Fitting a minibinder to a YbaB/EbfC family protein

A binder for the YbaB/EbfC family nucleoid-associated protein of Mycobacteroides faces a mostly helical surface on which nonpolar and charged side chains lie close together. Covering the nonpolar ones frees them from water, but covering a charge is costly unless it gains a polar partner. All structures and binding effects described here are inferred by computation, not observed.

Target sequence: MTITPTPPGPDEADRIFSGLDDRGKVAFVERERAALIEGLDRIIAEMSAVKVRAEDPDGIVKLTLGYDSRLQRLTISDGATVDLTPEAITDKLNETVRDAQEEVALMRDEIKDTAIDHMPQISDFWPPPSN

Starting minibinder: MSEEKIEEYARILHEYFGLDFDEVLNILKRLYELGENNEDELERATELYKVLKDFKDLLKKKKKE

Predicted complex (target, then binder):
């Protein structure tokens, strides 16, 4: 008889859990709950660490965006304001913000992909073989 | 786990995965309550399994989108 390993569907996962004895069911869910909470803590830590620092090519406008694309810090070089018009500074700021927003979006997408891969799968909660 | 932390998790998952905030919040509250309950251990485990399975399925669906 050939057993074909396939990713479990919802019905197969239910069958696997129902086949565990009482102690196995308790151990399974306790481990799964702990792993899920650890995964959520990891996601929060990664999201909170997202800070994009950006500057224009001349280093005159510097800024930091958080994961929600909100401006957390803005610095304009003192020396540059002598030589630049308000319009030129505005153009540098708008371009720098736009570039930073694109980078934040890329980092958020990367975190989403990584976080899902690190979350426990139903098969990961299967008890280890009894030898 | 405090209620404030549960709400923070739900808010991040809403923002991060685009999940419905109230649905995620209710799931997390059930996970917390079932983990703290010392009554019928088997009944608690069965309910927790279903909650955890539904949550993980929701996360997998959103990742593929």
């Amino acid at each position: 008889m050939t057993i074909t390993p396939t990713p479990p569907g919802p019905d197969e996962a239910d069958r696997i859990f129902s086949g565990l004895d009482d102690r196995g069911k308790v151990a399974f869910v306790e481990r799964e709950r702990a792993a899920l909470i650890e995964g959520l803590d990891r996601i929060i830590a990664e999201m909170s660490a997202v800070k994009v620092r950006a500057e224009d090519p001349d280093g005159i406008v510097k800024l930091t965006l958080g994961y929600d694309s909100r401006l957390q810090r803005l610095t304009i070089s003192d020396g540059a304001t002598v030589d630049l018009t308000p319009e030129a500074i505005t153009d540098k700021l708008n371009e720098t913000v736009r570039d930073a927003q694109e980078e934040v979006a890329l980092m958020r997408d990367e975190i989403k992909d990584t976080a899902i891969d690190h979350m426990p799968q139903i098969s990961d909660f299967w008890p280890p073989p009894s030898n | 786990m405090s209620e404030e932390k549960i709400e923070e998790y739900a808010r991040i998952l809403h923002e991060y995965f685009g999940l419905d905030f109230d649905e995620v919040l209710n799931i997390l509250k059930r996970l917390y309550e079932l983990g703290e309950n010392n009554e019928d251990e088997l009944e608690r485990a069965t309910e927790l399994y279903k909650v955890l399975k539904d949550f993980k399925d929701l996360l997998k669906k959103k990742k593929k989108e």

The binder begins with its first helix against target L40, I44, M47 and I116, and its second touching target R33. Its third helix runs from target D22 and V26, past L36, to M119 and D117. Each trial makes one or more substitutions in the incumbent, the best design so far, and is compared with it.

The first trial, G35H, is predicted to be harmless but no improvement. The glycine, in the binder's second helix, only grazes target R33, whereas histidine lies against that arginine and hydrogen-bonds to it. The backbone hydrogen bond between binder L31 and target R33 disappears, so one interaction may simply replace another. The starting design remains the incumbent.

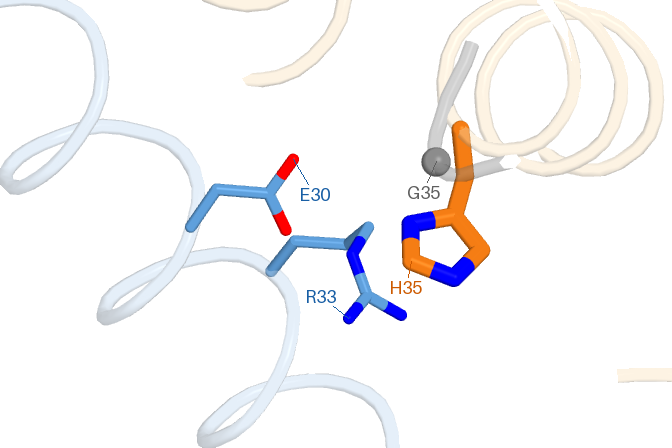
G35H beside target E30 and R33, with the old side chain in gray, the new one in orange and target residues in blue. These views use one predicted model apiece and draw its polar contacts as dashes; the text counts only contacts that most of the models share.

With F17I, N37S and K60R together, predicted affinity is higher. In the binder's first helix, the phenylalanine rests on target I116, and isoleucine keeps that contact while also reaching K112. Binder Y16 gains a hydrogen bond to the backbone of target D68. Neither loop position 37 nor third-helix position 60 holds a steady contact before or after. The visible changes cluster around position 17, but the credit cannot be divided, and all three substitutions enter the incumbent.

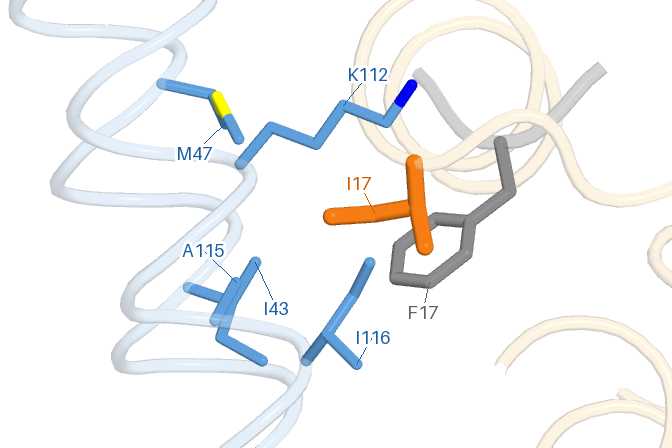
F17I with target I43, M47, K112, A115 and I116.

A45E, in the third helix, is predicted to be harmful. Alanine sits on target V26. Glutamate extends to V29 as well, but brings its negative charge close to target E30, and the salt bridge from binder R44 to E30 is lost. Repulsion between the carboxylates plausibly outweighs the added packing, and alanine stays.

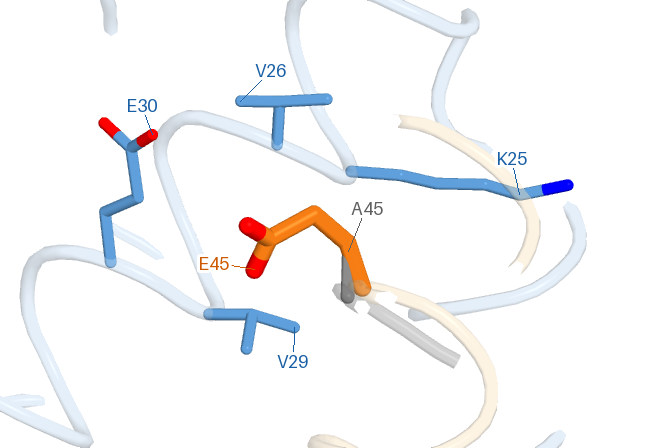
A45E with target K25, V26, V29 and E30.

E15Q leaves predicted affinity about the same. The first-helix glutamate has a backbone hydrogen bond with target R108, while glutamine merely brushes target Y67 and D68. Binder Y16 also loses its bond to the D68 backbone. These polar contacts appear to contribute little on balance, and the incumbent is unchanged.

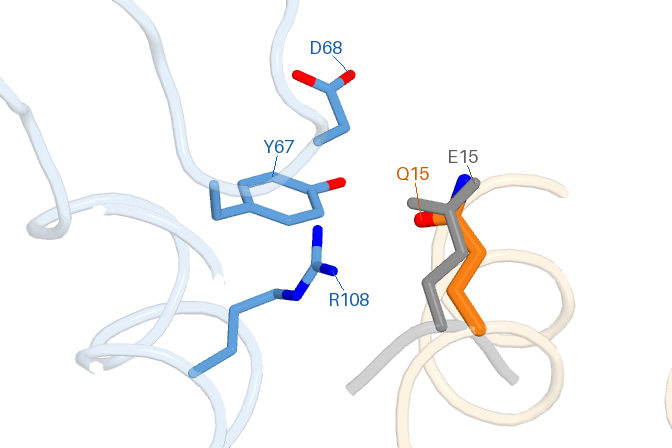
E15Q with target Y67, D68 and R108.

K53V is predicted to be neutral. The lysine, in the third helix, forms a salt bridge with target D14, and valine finds no lasting contact in its place. The bond from binder Y16 to target D68 goes too. A salt bridge can be worth little when water solvates the separated charges nearly as well, which may be the case here. Lysine is retained.

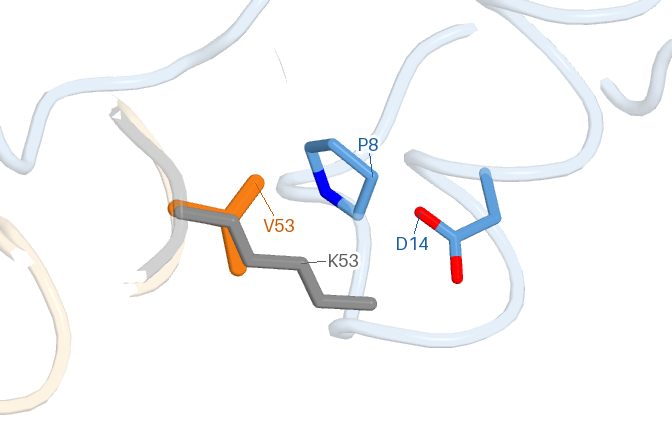
K53V with target P8 and D14.

For E15S, predicted affinity is essentially unchanged. Serine gives up the backbone hydrogen bond with target R108 and keeps only a glancing contact with it. Taken with the glutamine result, this suggests that binder position 15 needs neither a negative charge nor a long side chain. The incumbent keeps its glutamate.

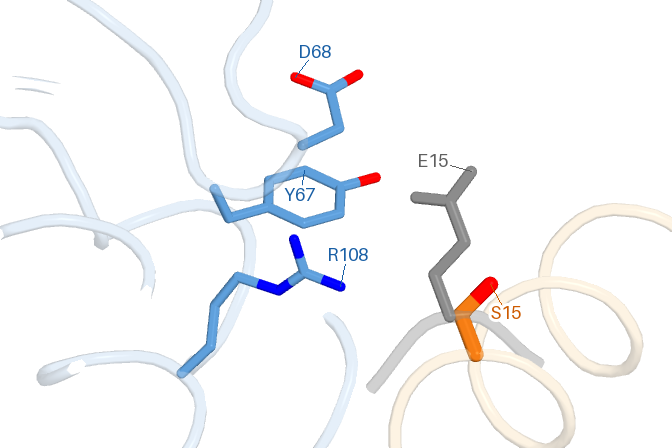
E15S with target Y67, D68 and R108.

K56Q makes no appreciable difference to predicted affinity. This third-helix lysine pairs with target E32, whereas glutamine lies against target W126. Binder K53 and R60 gain packing on target D14 and P10, while binder Y16, I17 and F55 lose contacts with target D68, K112 and M119, respectively. Gains and losses seem to cancel, and the substitution is not adopted.

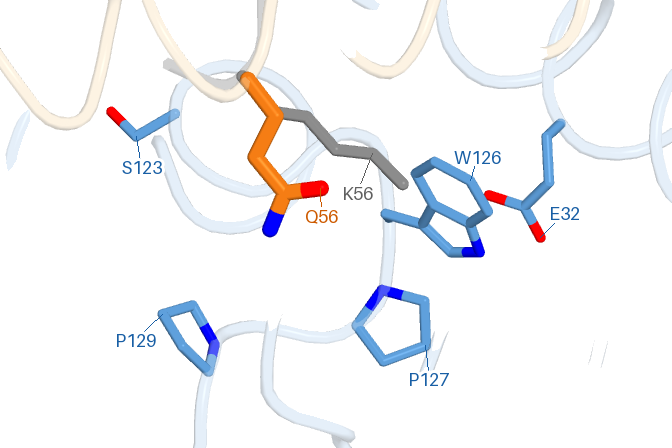
K56Q with target E32, S123, W126, P127 and P129.

F55R is predicted to be very harmful. The phenylalanine, in the third helix, nestles against target L36 and M119. With arginine, no binding arrangement can be modelled with confidence, so its contacts cannot be described. A likely explanation is that this nonpolar patch suits a hydrocarbon ring and offers nothing to repay stripping water from a charged group. Phenylalanine stays.

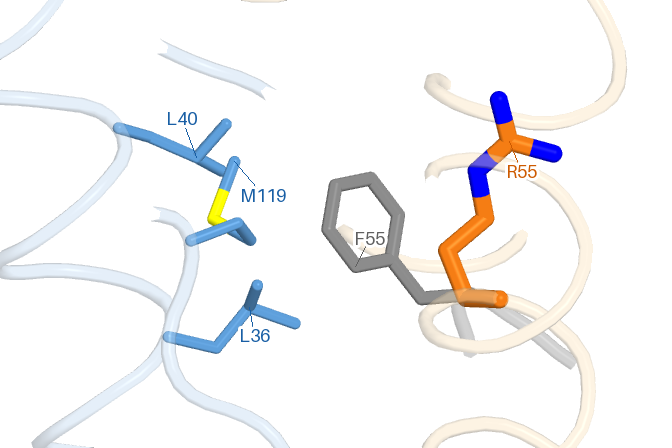
F55R with target L36, L40 and M119.

When L31F, L42M and A45S are combined, predicted affinity is lower. At position 31 in the second helix, packing shifts from target R33 to L36. In the third helix, methionine touches target D22 and K25 as leucine does, and serine touches V26 as alanine does. The salt bridge between binder R44 and target E30 is lost, along with a hydrogen bond from binder Y16 to the backbone of target Y67. No single substitution can be blamed, and none is kept.

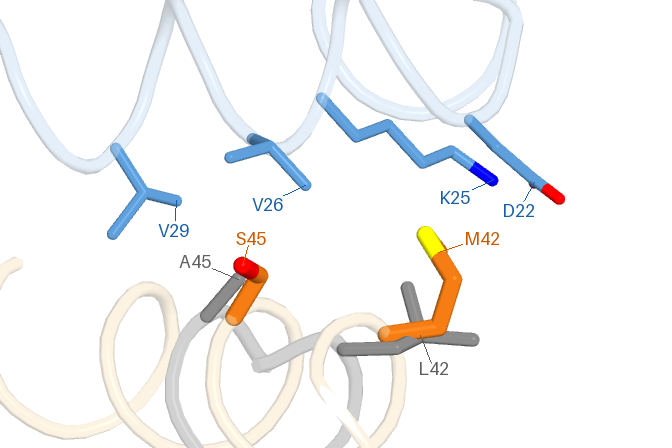
A45S and L42M with target D22, K25, V26 and V29.

The prediction for K53N is that it is harmless. Asparagine scarcely reaches target D14, so the lysine's salt bridge is again removed at no evident cost. Since a polar and a nonpolar replacement fare alike, this ion pair looks dispensable, although neither replacement displaces the incumbent.

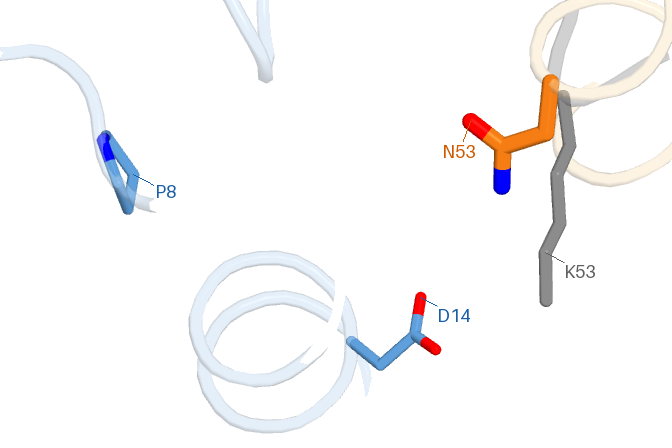
K53N with target P8 and D14.

L52I is predicted to be helpful. The third-helix leucine contacts target V29, E32 and L36, and isoleucine settles against E32 and R33, whose side chains have nonpolar stems. Binder E8 gains a hydrogen bond to target Y67, and binder I17 and K53 reach target M119 and P10, while binder Y16 and I17 shed other contacts. Moving the branch closer to the backbone may seat the helix better, though this mixed exchange does not establish a cause. I52 joins the incumbent.

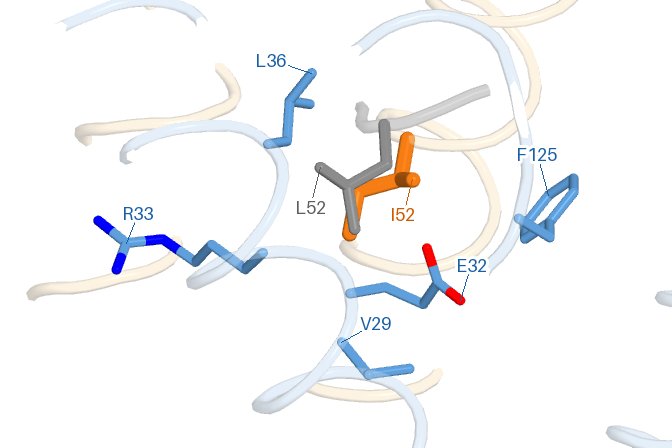
L52I with target V29, E32, R33, L36 and F125.

Predicted affinity is higher with L59F. Leucine, farther along the third helix, touches target M119, I122 and S123. Phenylalanine keeps M119 and takes up A115 and P120, an entirely nonpolar set of neighbours that plausibly suits a broad ring. Elsewhere, binder Y16, I17 and I52 gain packing on target Y67, I116 and L36, while binder E8 loses its bond to target Y67 and binder I12 draws away from target M47 and Y67. F59 is carried forward.

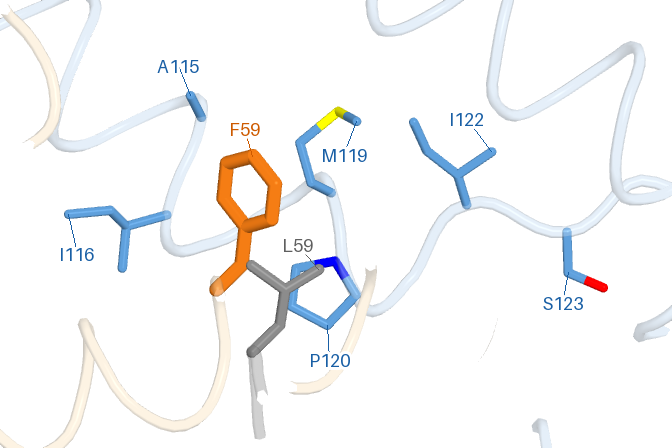
L59F with target A115, I116, M119, P120, I122 and S123.

A45N is predicted to be helpful. Asparagine spans target V26 and V29, where alanine reaches only V26, although binder L42 lets go of target D22 and K25. Glutamate reaches the same valines with lower predicted affinity, and serine, in its mixed trial, adds no reach. The inference is that extra contact pays here provided it brings no negative charge toward target E30. N45 becomes part of the incumbent.

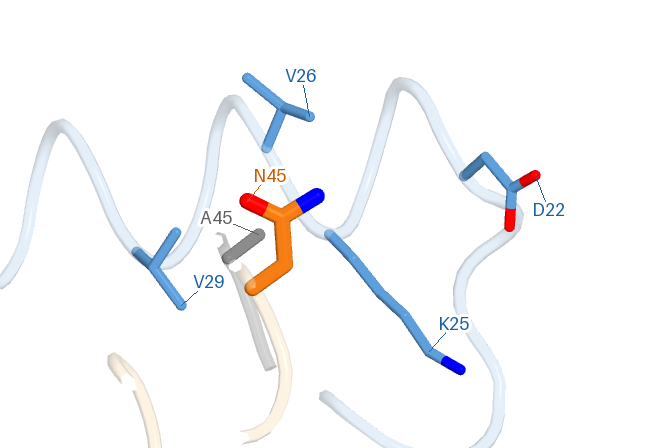
A45N with target D22, K25, V26 and V29.

Y9F, Y32P and F55Y together give a much lower predicted affinity. In the first helix, F9 still packs against target L40 and I44 but lacks the hydroxyl that bonds to D41. In the second, proline abandons the tyrosine's contact with target I37, and binder L31 loses both its packing and its backbone bond with target R33, perhaps because proline distorts the helix. Y55 keeps the ring's contacts with target L36, L40 and M119 but brings a hydroxyl into nonpolar surroundings. Any of these could contribute, and all three substitutions are discarded.

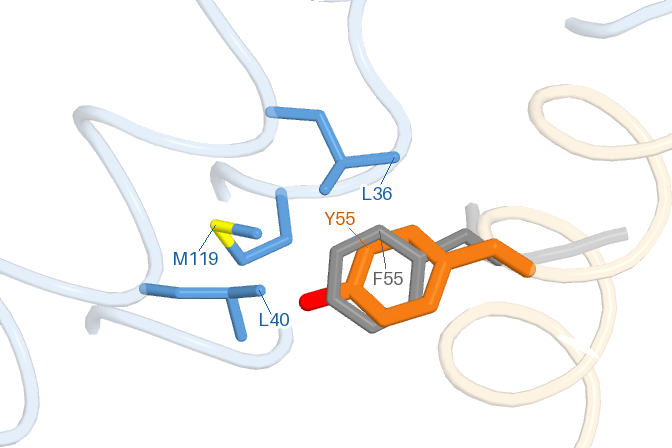
F55Y with target L36, L40 and M119.

Predicted affinity is far lower with K63V. Near the end of the third helix, the lysine lays its hydrocarbon stem on target I116 and pairs its charge with D117. Valine is short and uncharged, and only skims I116 and P120. Binder Y49, I52 and F55 also lose packing on target D14, V29 and M119, which new contacts from binder R11 and L42 do not appear to offset. The lysine may anchor this end of the helix, and it is retained.

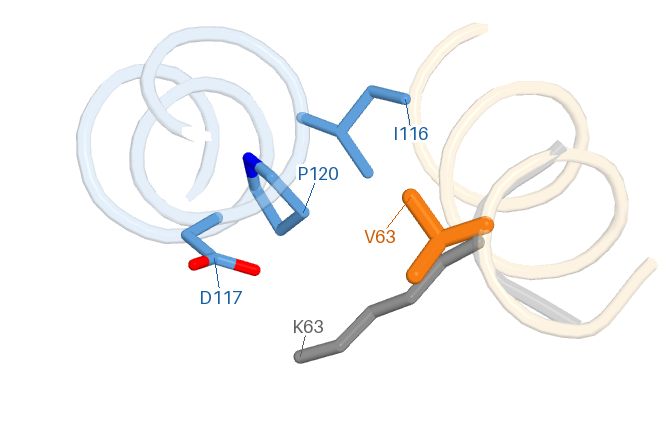
K63V with target I116, D117 and P120.

G35H, applied to the present incumbent, is predicted to be harmful. Histidine again lies against target R33, but this time without a hydrogen bond. Binder L31 again loses its backbone bond to that arginine, and binder Y32 and L48 now lose packing on target I37 and R33. A substitution tolerated in the starting design thus seems to cost more than it returns in this one. Glycine stays.

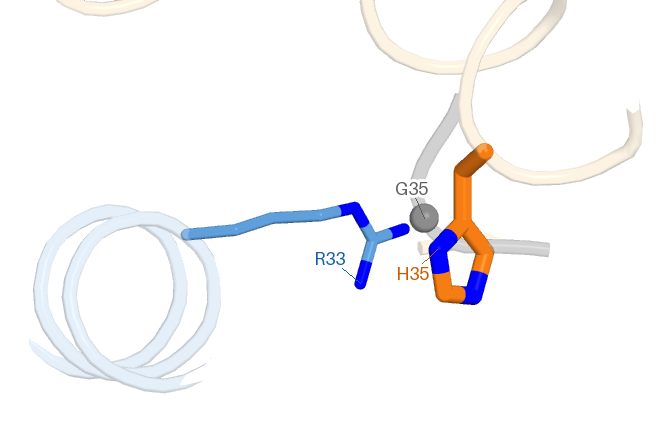
G35H with target R33.

The best design overall carries F17I, N37S, A45N, L52I, L59F and K60R. Its modelled interface is confident, and its predicted affinity is much higher than that of the starting design.

Final minibinder: MSEEKIEEYARILHEYIGLDFDEVLNILKRLYELGESNEDELERNTELYKVIKDFKDLFRKKKKE

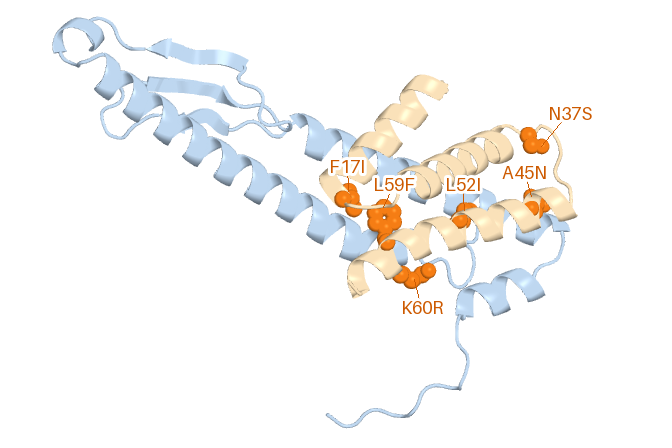
The whole final complex, with the target in pale blue, the binder in pale orange and side chains that differ from the start as orange spheres.

The predictions favor a binder whose third helix covers the target's nonpolar patches closely: phenylalanine at 55 against target L36, L40 and M119, phenylalanine at 59 against A115, M119 and P120, and isoleucine at 52 among V29, E32, R33 and L36. Position 45 suits neutral asparagine over target V26 and V29, beside the salt bridge from binder R44 to target E30. Position 63 calls for a long, positive side chain that can reach both target I116 and D117, whereas the charges at binder positions 15, 53 and 56 appear individually replaceable.

The favored design also sets binder Y9 on target L40, I44 and D41, binder I17 on target K112 and I116, and binder Y49 on target A13, D14, F17 and F28, though none of these is tested alone. The predictions disfavor a positive charge at binder position 55, a negative charge near target E30, a short nonpolar side chain at 63 and, in the improved design, histidine at 35.